# Mutating a nanobody against an Aha1-like domain

The target is the Activator of Hsp90 ATPase homologue 1/2-like C-terminal domain-containing protein from Sordariomycetes.

Target sequence: MNLDQQLTAVSRTVERTTLESGDEGRIITISQTFDIDAPTLWETCTKPDKIKQFFSPVSGNLSVNGRFQVENNASGIIEKCVPPSNFRMSWEFGGSTSWVEVCIRKVSETQSRLELSHTAPVDKHWEEYGAGAGGVGWEMSFAGLAYHLKGVKVRPEWFGQDETKTYLAKCSEAWGGAAVLGGEDPEVVKERVERTTGFYVPG

Starting nanobody, numbered sequentially along its chain: QVQLVESGGGLVQPGRSLRLSCAASGYPIGGGWTAWYRQAPGKQRELVASILGPLYIDYADSVKGRFTISRDNGKNTVYLQMNSLKPEDTAVYYCNVGNKKYWGQGTQVTVSS

Predicted complex (target, then binder):
């Protein structure tokens, strides 16, 4: 699979919002069409045994109002689940709470579209790293899913290769572009992109 | 200002366990790339374990199955659980973030009977 093709297969948006608390927030949305029928994509994204093959081990209670844990990552509460198309959860990470909503829709008998929206407060972390802080992380998950669906096992040594480092840097730049289109100041976004690239690109 | 502080090293007998911690300030550990390296006397610093996002964890062949890297983002800390320690694991262990840009001072691990 070509990483340039993966980069162009993803759609990215950044929107302003007001959280229920009244605080300023942002919504980042990442979406991609995969060569898999919608029911199978739903199972791939909701069954722990399948999630760990492209994302991370997930434990805990995955029913509505249950508490989940993503290994080495976030925890939270499953707030809503409408099989086979939609679930929403809190995303408790680094002492902060944000929200993730996943939607799956049928494109054809053999294709479906995965859309993930992540709503977060504009806090110190956002001010330093911007949309790419979460966005590049989700890019790696979407790429992991894309490889998994093609029967390719992603190997950790690939992240030391120049092609992959370039891909992650381009993901960071793409989220900067989405942020500017969403109304963020281009000069501020440029600094955030540089910091986010340094955060994700392995040595 | 970025600071990384390793702790948890010490002198242990072969077969025992240690857990190393790397607490970061001024740098969010998050889902970024973080690694543990080690350097034995007279040898070059070598990668022991790395973690990038939730998906990509890698280990040196010499420690695979015995060592586990993990992190706690609430405490902004990365861990290295070292089980079944062997004398050849004796080294100074360093944590690293920012693509080899930021290093801790190191913590000594000595495995000796």
């Amino acid at each position: 699979m070509n990483l340039d093709q993966q980069l162009t297969a993803v759609s990215r948006t950044v929107e302003r919002t007001t959280l229920e608390s009244g605080d300023e927030g942002r919504i980042i949305t990442i979406s991609q069409t995969f060569d898999i029928d919608a029911p199978t994509l739903w199972e791939t994204c909701t069954k722990p045994d399948k999630i760990k093959q492209f994302f991370s081990p997930v434990s805990g209670n995955l029913s509505v109002n249950g508490r989940f844990q993503v290994e080495n990552n976030a925890s939270g509460i499953i707030e809503k689940c409408v099989p086979p198309s939609n679930f929403r959860m809190s995303w408790e990470f680094g002492g902060s709470t944000s929200w993730v909503e996943v939607c799956i829709r049928k494109v054809s008998e053999t294709q479906s579209r995965l859309e993930l929206s992540h709503t977060a407060p504009v806090d110190k972390h956002w001010e330093e790293y911007g949309a790419g802080a979460g966005g590049v992380g989700w890019e790696m998950s979407f790429a992991g899913l894309a490889y998994h669906l093609k029967g390719v096992k992603v190997r950790p040594e690939w992240f030391g290769q120049d092609e992959t480092k370039t891909y992650l840097a381009k993901c960071s730049e793409a989220w900067g572009g989405a942020a500017v289109l969403g109304g963020e100041d281009p000069e501020v976004v440029k600094e955030r992109v540089e910091r986010t690239t340094g955060f994700y690109v392995p040595g | 200002q970025v600071q990384l502080v390793e702790s948890g090293g010490g002198l242990v007998q072969p077969g025992r366990s240690l857990r190393l911690s790397c607490a970061a300030s001024g740098y969010p550990i998050g889902g970024g790339w973080t690694a543990w390296y080690r350097q034995a006397p007279g040898k070059q610093r070598e990668l022991v374990a790395s973690i990038l996002g939730p998906l990509y964890i890698d280990y040196a062949d010499s420690v695979k199955g015995r060592f586990t890297i993990s992190r706690d983002n609430g405490k902004n800390t990365v861990y290295l659980q070292m089980n079944s320690l062997k004398p050849e694991d004796t080294a100074v262990y360093y944590c690293n973030v920012g693509n080899k840009k930021y290093w801790g001072q190191g913590t000594q691990v000595t495995v000796s009977s």

All structures and outcomes here are computed predictions about the interface, untested by experiment.

## Round 1

Problem: What does N99K, in CDR3, do to the starting design?

Solution: The predicted effect is positive, and this variant becomes the reference, the design that later mutations build on. Binder Asn99 hydrogen-bonds to the backbone of target Gly203, whereas the longer lysine rests against target Gly198. That packing may outweigh what CDR2 loses: Ile51's contact with target Asn72 and Pro54's backbone hydrogen bond to target Ser56.

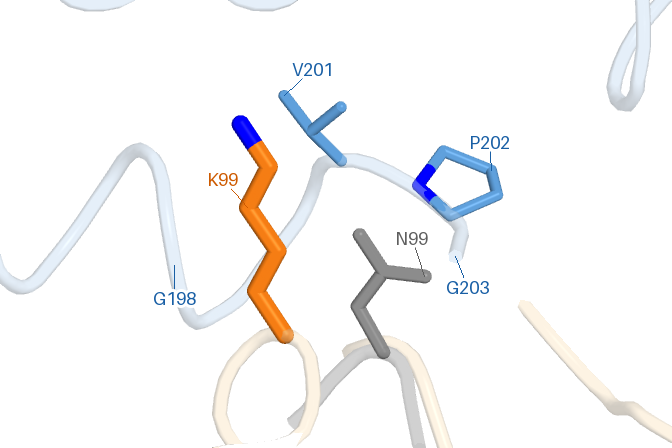
N99K near target Gly198 and Gly203, with the old side chain gray, the new one orange and target residues blue. In every panel, a dashed line is a polar contact in that particular model; some don't hold up in repeat predictions, and the text doesn't count them.

## Round 2

Problem: How do P54M and I57T in CDR2 fare alongside G98H in CDR3?

Solution: Together they have a positive predicted effect and enter the reference. Binder Met54 keeps proline's contacts with target Phe55 and Ser56 and also reaches target Asn73. Binder His98 lies against target Arg195 and Gly198, where glycine only grazed the latter. Position 57 still just brushes target Pro156, and binder Lys100 loses target Gly203. Added packing plausibly helps, though no mutation can be credited individually.

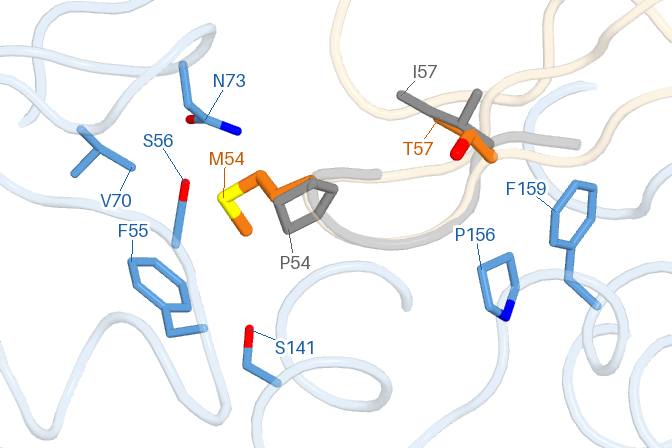
P54M and I57T with target Phe55, Ser56, Asn73 and Pro156.

## Round 3

Problem: What follows from S50V in CDR2?

Solution: The predicted effect is strongly negative, so the reference stands. Binder Ser50 has no consistent target contact, yet with valine the nanobody cannot be placed reliably. The contacts do not explain this; perhaps a branched, nonpolar side chain disturbs the base of the loop.

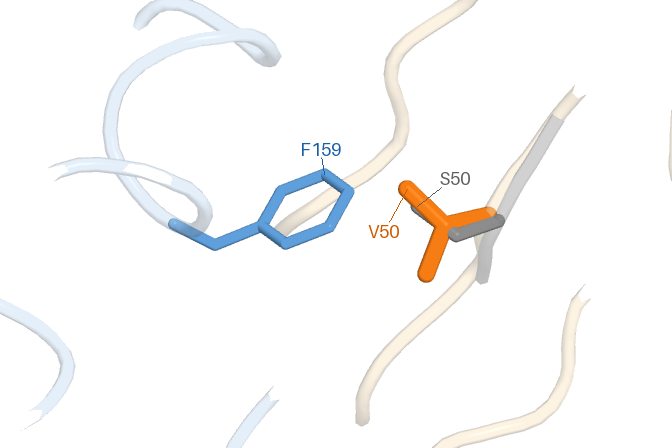
S50V overlaid on the reference pose, beside target Phe159.

## Round 4

Problem: What happens when P28D in CDR1 joins S50K and T57V in CDR2?

Solution: This set is dropped, with a strongly negative predicted effect. In the reference, binder Pro28 sits against target Tyr129 and binder Thr57 skims target Pro156; the variant has no dependable placement. Replacing Ser50 is a suspect after round 3, but the other mutations may contribute.

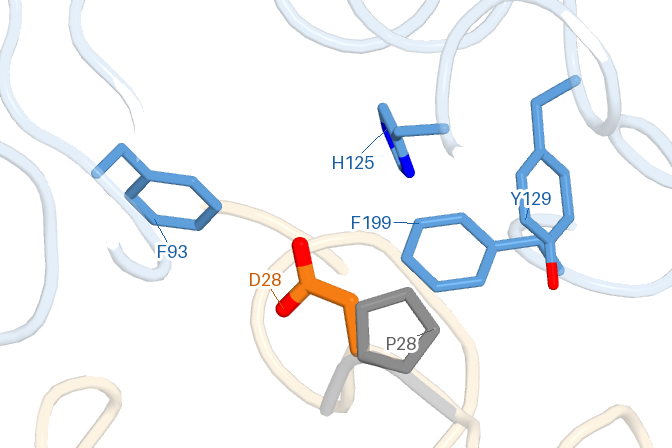
P28D overlaid on the reference pose, near target His125, Tyr129 and Phe199.

## Round 5

Problem: How does CDR2 respond to S50P, L52N and D58N?

Solution: The predicted effect is again strongly negative, and none is kept. No convincing complex emerges. Binder Leu52 normally nestles among target Met140, Phe159, Tyr200 and Pro202, a hydrophobic patch that probably suits polar asparagine poorly. Binder Asp58 only grazes target Pro156 and Glu157. With Ser50 also replaced, the cause remains open.

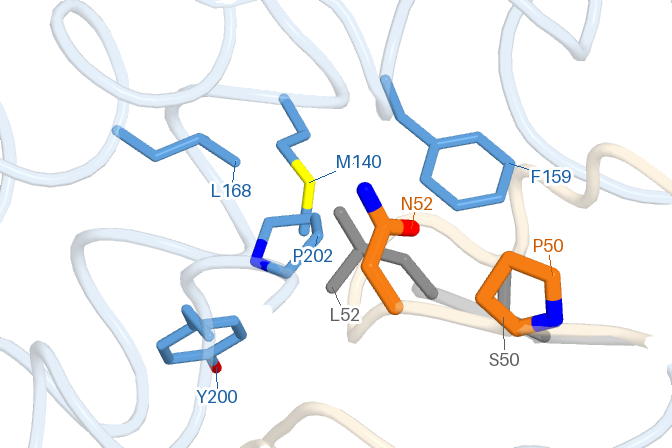
L52N and S50P overlaid on the reference pose, with target Met140, Phe159, Tyr200 and Pro202.

## Round 6

Problem: What does Y27D in CDR1 do on its own?

Solution: Its predicted effect is strongly negative, and tyrosine stays. The ring of binder Tyr27 leans on target Phe199, while aspartate finds no lasting partner, suggesting that a short, charged group cannot replace aromatic packing.

Other contacts shift too. Binder His98 gains target Tyr129 and Phe199, but binder Leu52 and Met54 lose target Pro202 and Ser56, respectively.

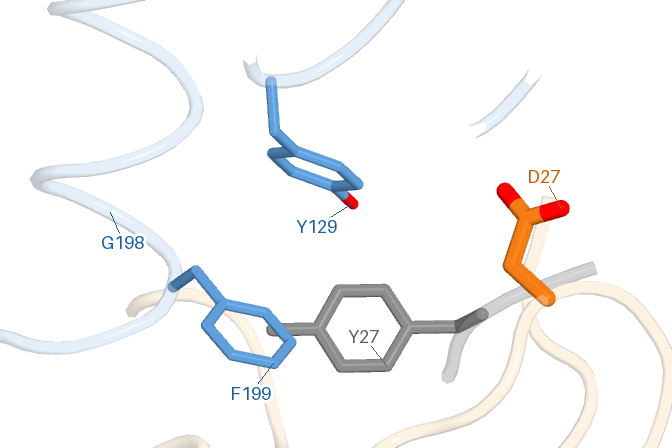
Y27D with target Tyr129, Gly198 and Phe199.

## Round 7

Problem: What comes of pairing S50M with D58L in CDR2?

Solution: The pair is set aside for a strongly negative predicted effect. Neither original residue makes much contact, yet the variant finds no trustworthy position on the target. This fits a sensitivity at binder position 50, although removing Asp58's charge could also matter.

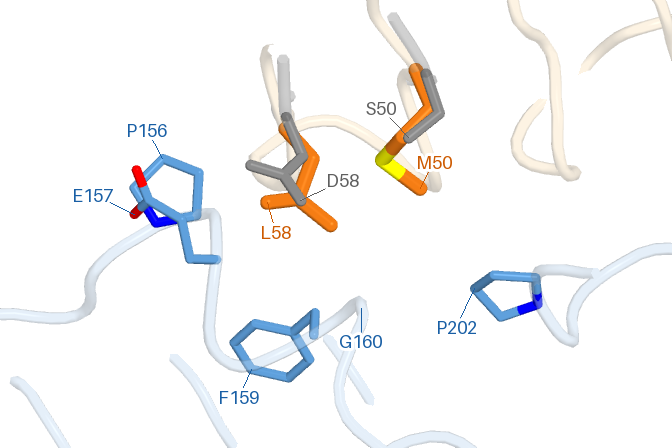
D58L and S50M with target Pro156, Glu157 and Phe159.

## Round 8

Problem: How do G32K in CDR1 and L52Q in CDR2 change the prediction?

Solution: The effect is strongly negative, leaving the reference unchanged. The modelled arrangement becomes uncertain. Binder Gly32 lightly touches target Phe199 and Tyr200, where lysine may lack room, while glutamine would bring a polar amide into the hydrophobic patch served by Leu52. Either could be responsible.

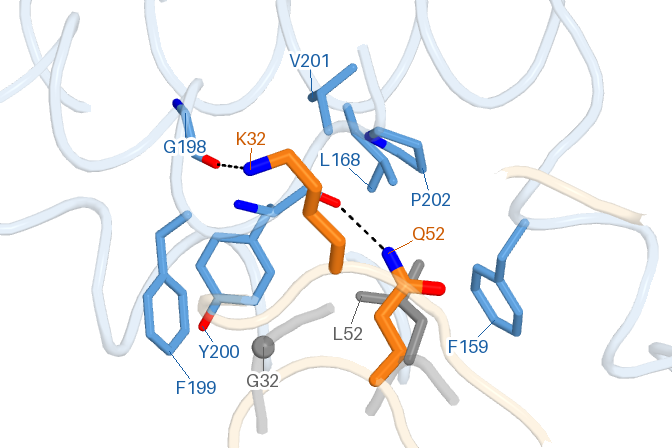
L52Q and G32K with target Phe159, Phe199, Tyr200 and Pro202.

## Round 9

Problem: What if P28I in CDR1 accompanies H98G in CDR3?

Solution: A strongly negative predicted effect rules the pair out. The nanobody adopts a different pose. Binder position 28 leaves target Tyr129, with isoleucine meeting target Arg16 and Thr17 and hydrogen-bonding through its backbone to target Thr18. Binder Gly98 retains none of histidine's packing on target Arg195 and Gly198. The new contacts apparently fail to compensate for the old arrangement.

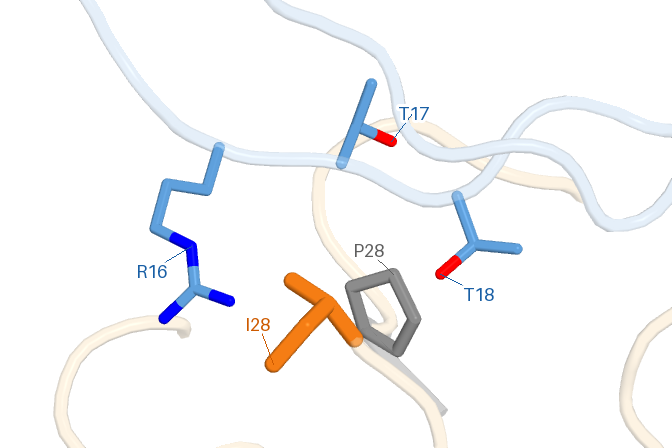
P28I with target Arg16, Thr17 and Thr18, the earlier binder overlaid on the new pose.

## Round 10

Problem: Where does Y27W in CDR1 lead when combined with S50M and D58G in CDR2?

Solution: The predicted effect is strongly negative, and the reference holds. No reliable pose shows whether tryptophan could inherit tyrosine's contact with target Phe199. Every Ser50 replacement so far has ended this way, so the round says little about tryptophan itself.

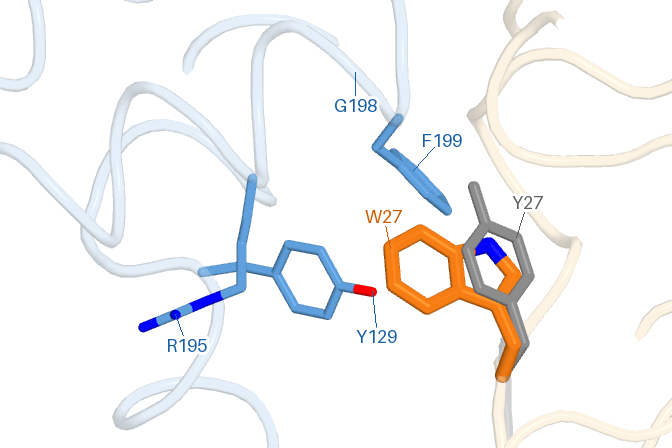
Y27W overlaid on the reference pose, near target Tyr129, Arg195 and Phe199.

## Round 11

Problem: What do L55R and T57W do in CDR2?

Solution: Their predicted effect is strongly positive, and both join the reference. Binder Leu55 simply rests on target Phe55. Arginine keeps that contact, adds target Phe54, and hydrogen-bonds to the backbone of target Lys52, Gln53 and Phe55. Its long stem can pack while its tip donates bonds to carbonyl oxygens.

Binder Trp57 settles against target Pro156, which threonine only skimmed, and forms backbone-to-backbone hydrogen bonds with target Pro156 and Glu157. Binder Tyr56 trades target Val154 for Pro156 and Trp158, binder Lys99 gains target Gly203, and binder Leu52 loses target Pro202. The loop seems better anchored, though each mutation's share is unknown.

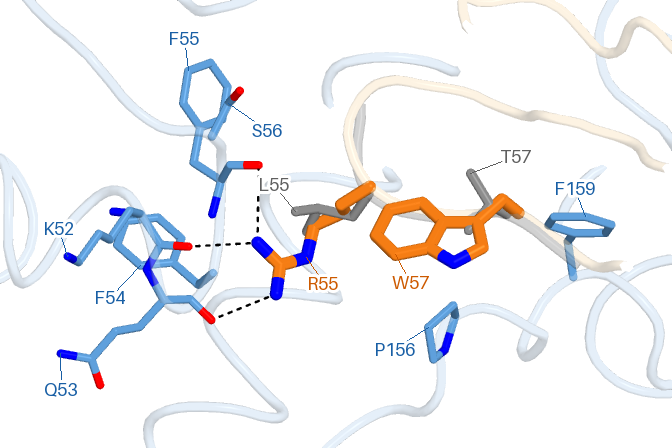
L55R and T57W with target Lys52, Gln53, Phe54, Phe55 and Pro156.

## Round 12

Problem: How does Y27W in CDR1 fare with R55H and Y56V in CDR2?

Solution: The predicted effect is strongly negative, so all are discarded. The nanobody's placement becomes unclear. Histidine is probably too short to reproduce arginine's hydrogen bonds, and valine would cover less of target Pro156, Trp158 and Phe159 than tyrosine does. The role of Y27W again cannot be separated.

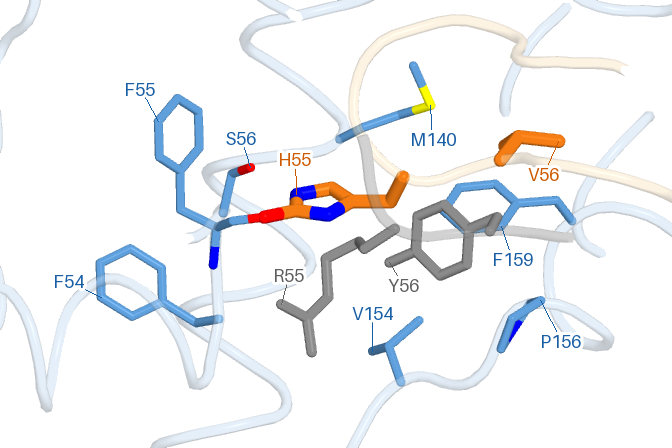
R55H and Y56V with target Phe54, Phe55, Pro156 and Phe159.

## Round 13

Problem: What is the result of G31N in CDR1?

Solution: A positive predicted effect carries it into the reference. Binder Gly31 makes only glancing contact with target Phe199 and Tyr200. Asparagine supplies an amide that hydrogen-bonds to Asn73 on a target strand, the likely source of the gain.

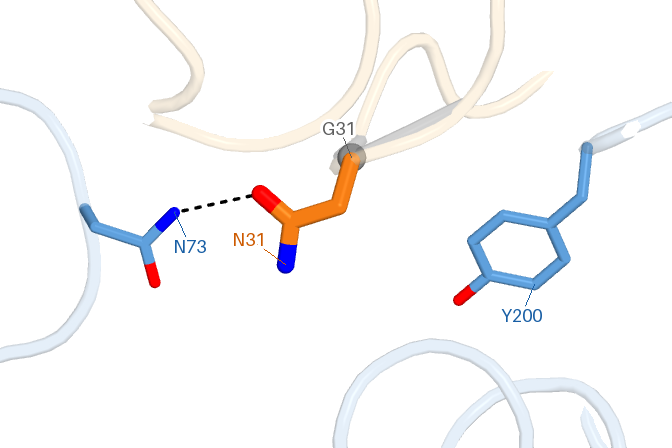
G31N with target Asn73 and Tyr200.

## Round 14

Problem: How does P28T in CDR1 compare with the reference?

Solution: The predicted effect is roughly neutral, and proline is retained. Binder Pro28 sits against target His125 and Tyr129, whereas threonine merely brushes target His125 and Phe199. A new backbone-to-backbone hydrogen bond between binder Lys99 and target Gly198 may offset the lighter packing.

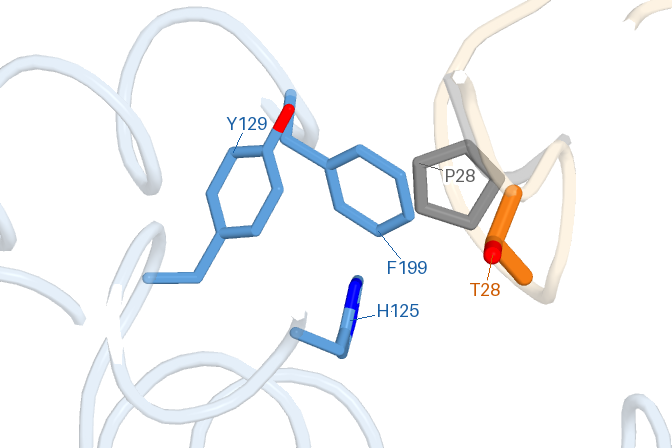
P28T with target His125, Tyr129 and Phe199.

## Round 15

Problem: What happens with Y56F in CDR2?

Solution: Its predicted effect is about neutral, so the reference keeps tyrosine. Phenylalanine preserves the contacts with target Pro156, Trp158 and Phe159 and adds target Val154. The ring therefore appears to matter more than the hydroxyl.

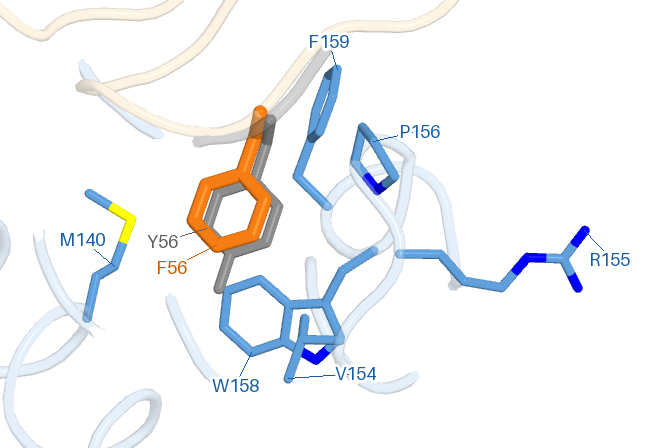
Y56F with target Val154, Pro156, Trp158 and Phe159.

## The resulting design

The best design is the reference from round 13, carrying G31N, P54M, L55R, I57W, G98H and N99K relative to the start. Their combined predicted effect is strongly positive, and the interface is modelled with confidence.

Final sequence: QVQLVESGGGLVQPGRSLRLSCAASGYPIGNGWTAWYRQAPGKQRELVASILGMRYWDYADSVKGRFTISRDNGKNTVYLQMNSLKPEDTAVYYCNVHKKKYWGQGTQVTVSS

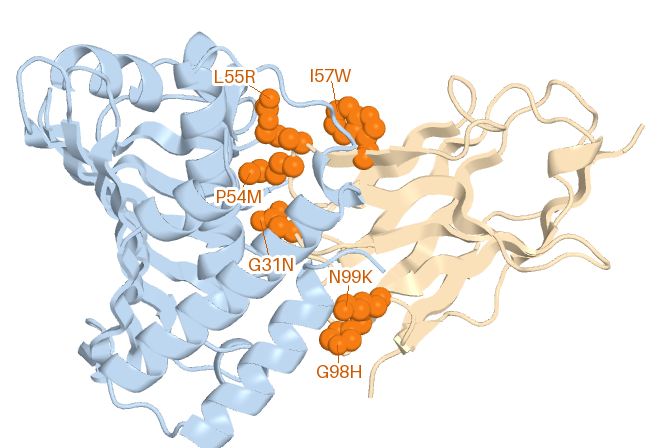
The whole final complex, with the target pale blue, the binder pale orange and side chains that differ from the start as orange spheres.

## What this target wants

The predictions favor a CDR2 that combines hydrophobic packing with hydrogen bonds to the target's backbone. That means leucine at binder position 52 against target Met140, Phe159 and Tyr200, methionine at 54 against target Phe55, and an aromatic ring at 56. Arginine at 55 and tryptophan at 57 are favored as a pair, engaging the target's backbone around Lys52 and Pro156.

In CDR1, they favor tyrosine at 27 against target Phe199 and asparagine at 31 for target Asn73, while 28 accepts proline or threonine. Binder Trp33, never varied, also bonds to the backbone of target Phe199. In CDR3, His98 and Lys99 supply packing around target Gly198.

The predictions disfavor aspartate at binder position 27 and replacements for the small Ser50, which ends up against target Phe159. Polar residues at 52 and shorter side chains at 55 and 56 also look risky, although that evidence comes only from combined mutations.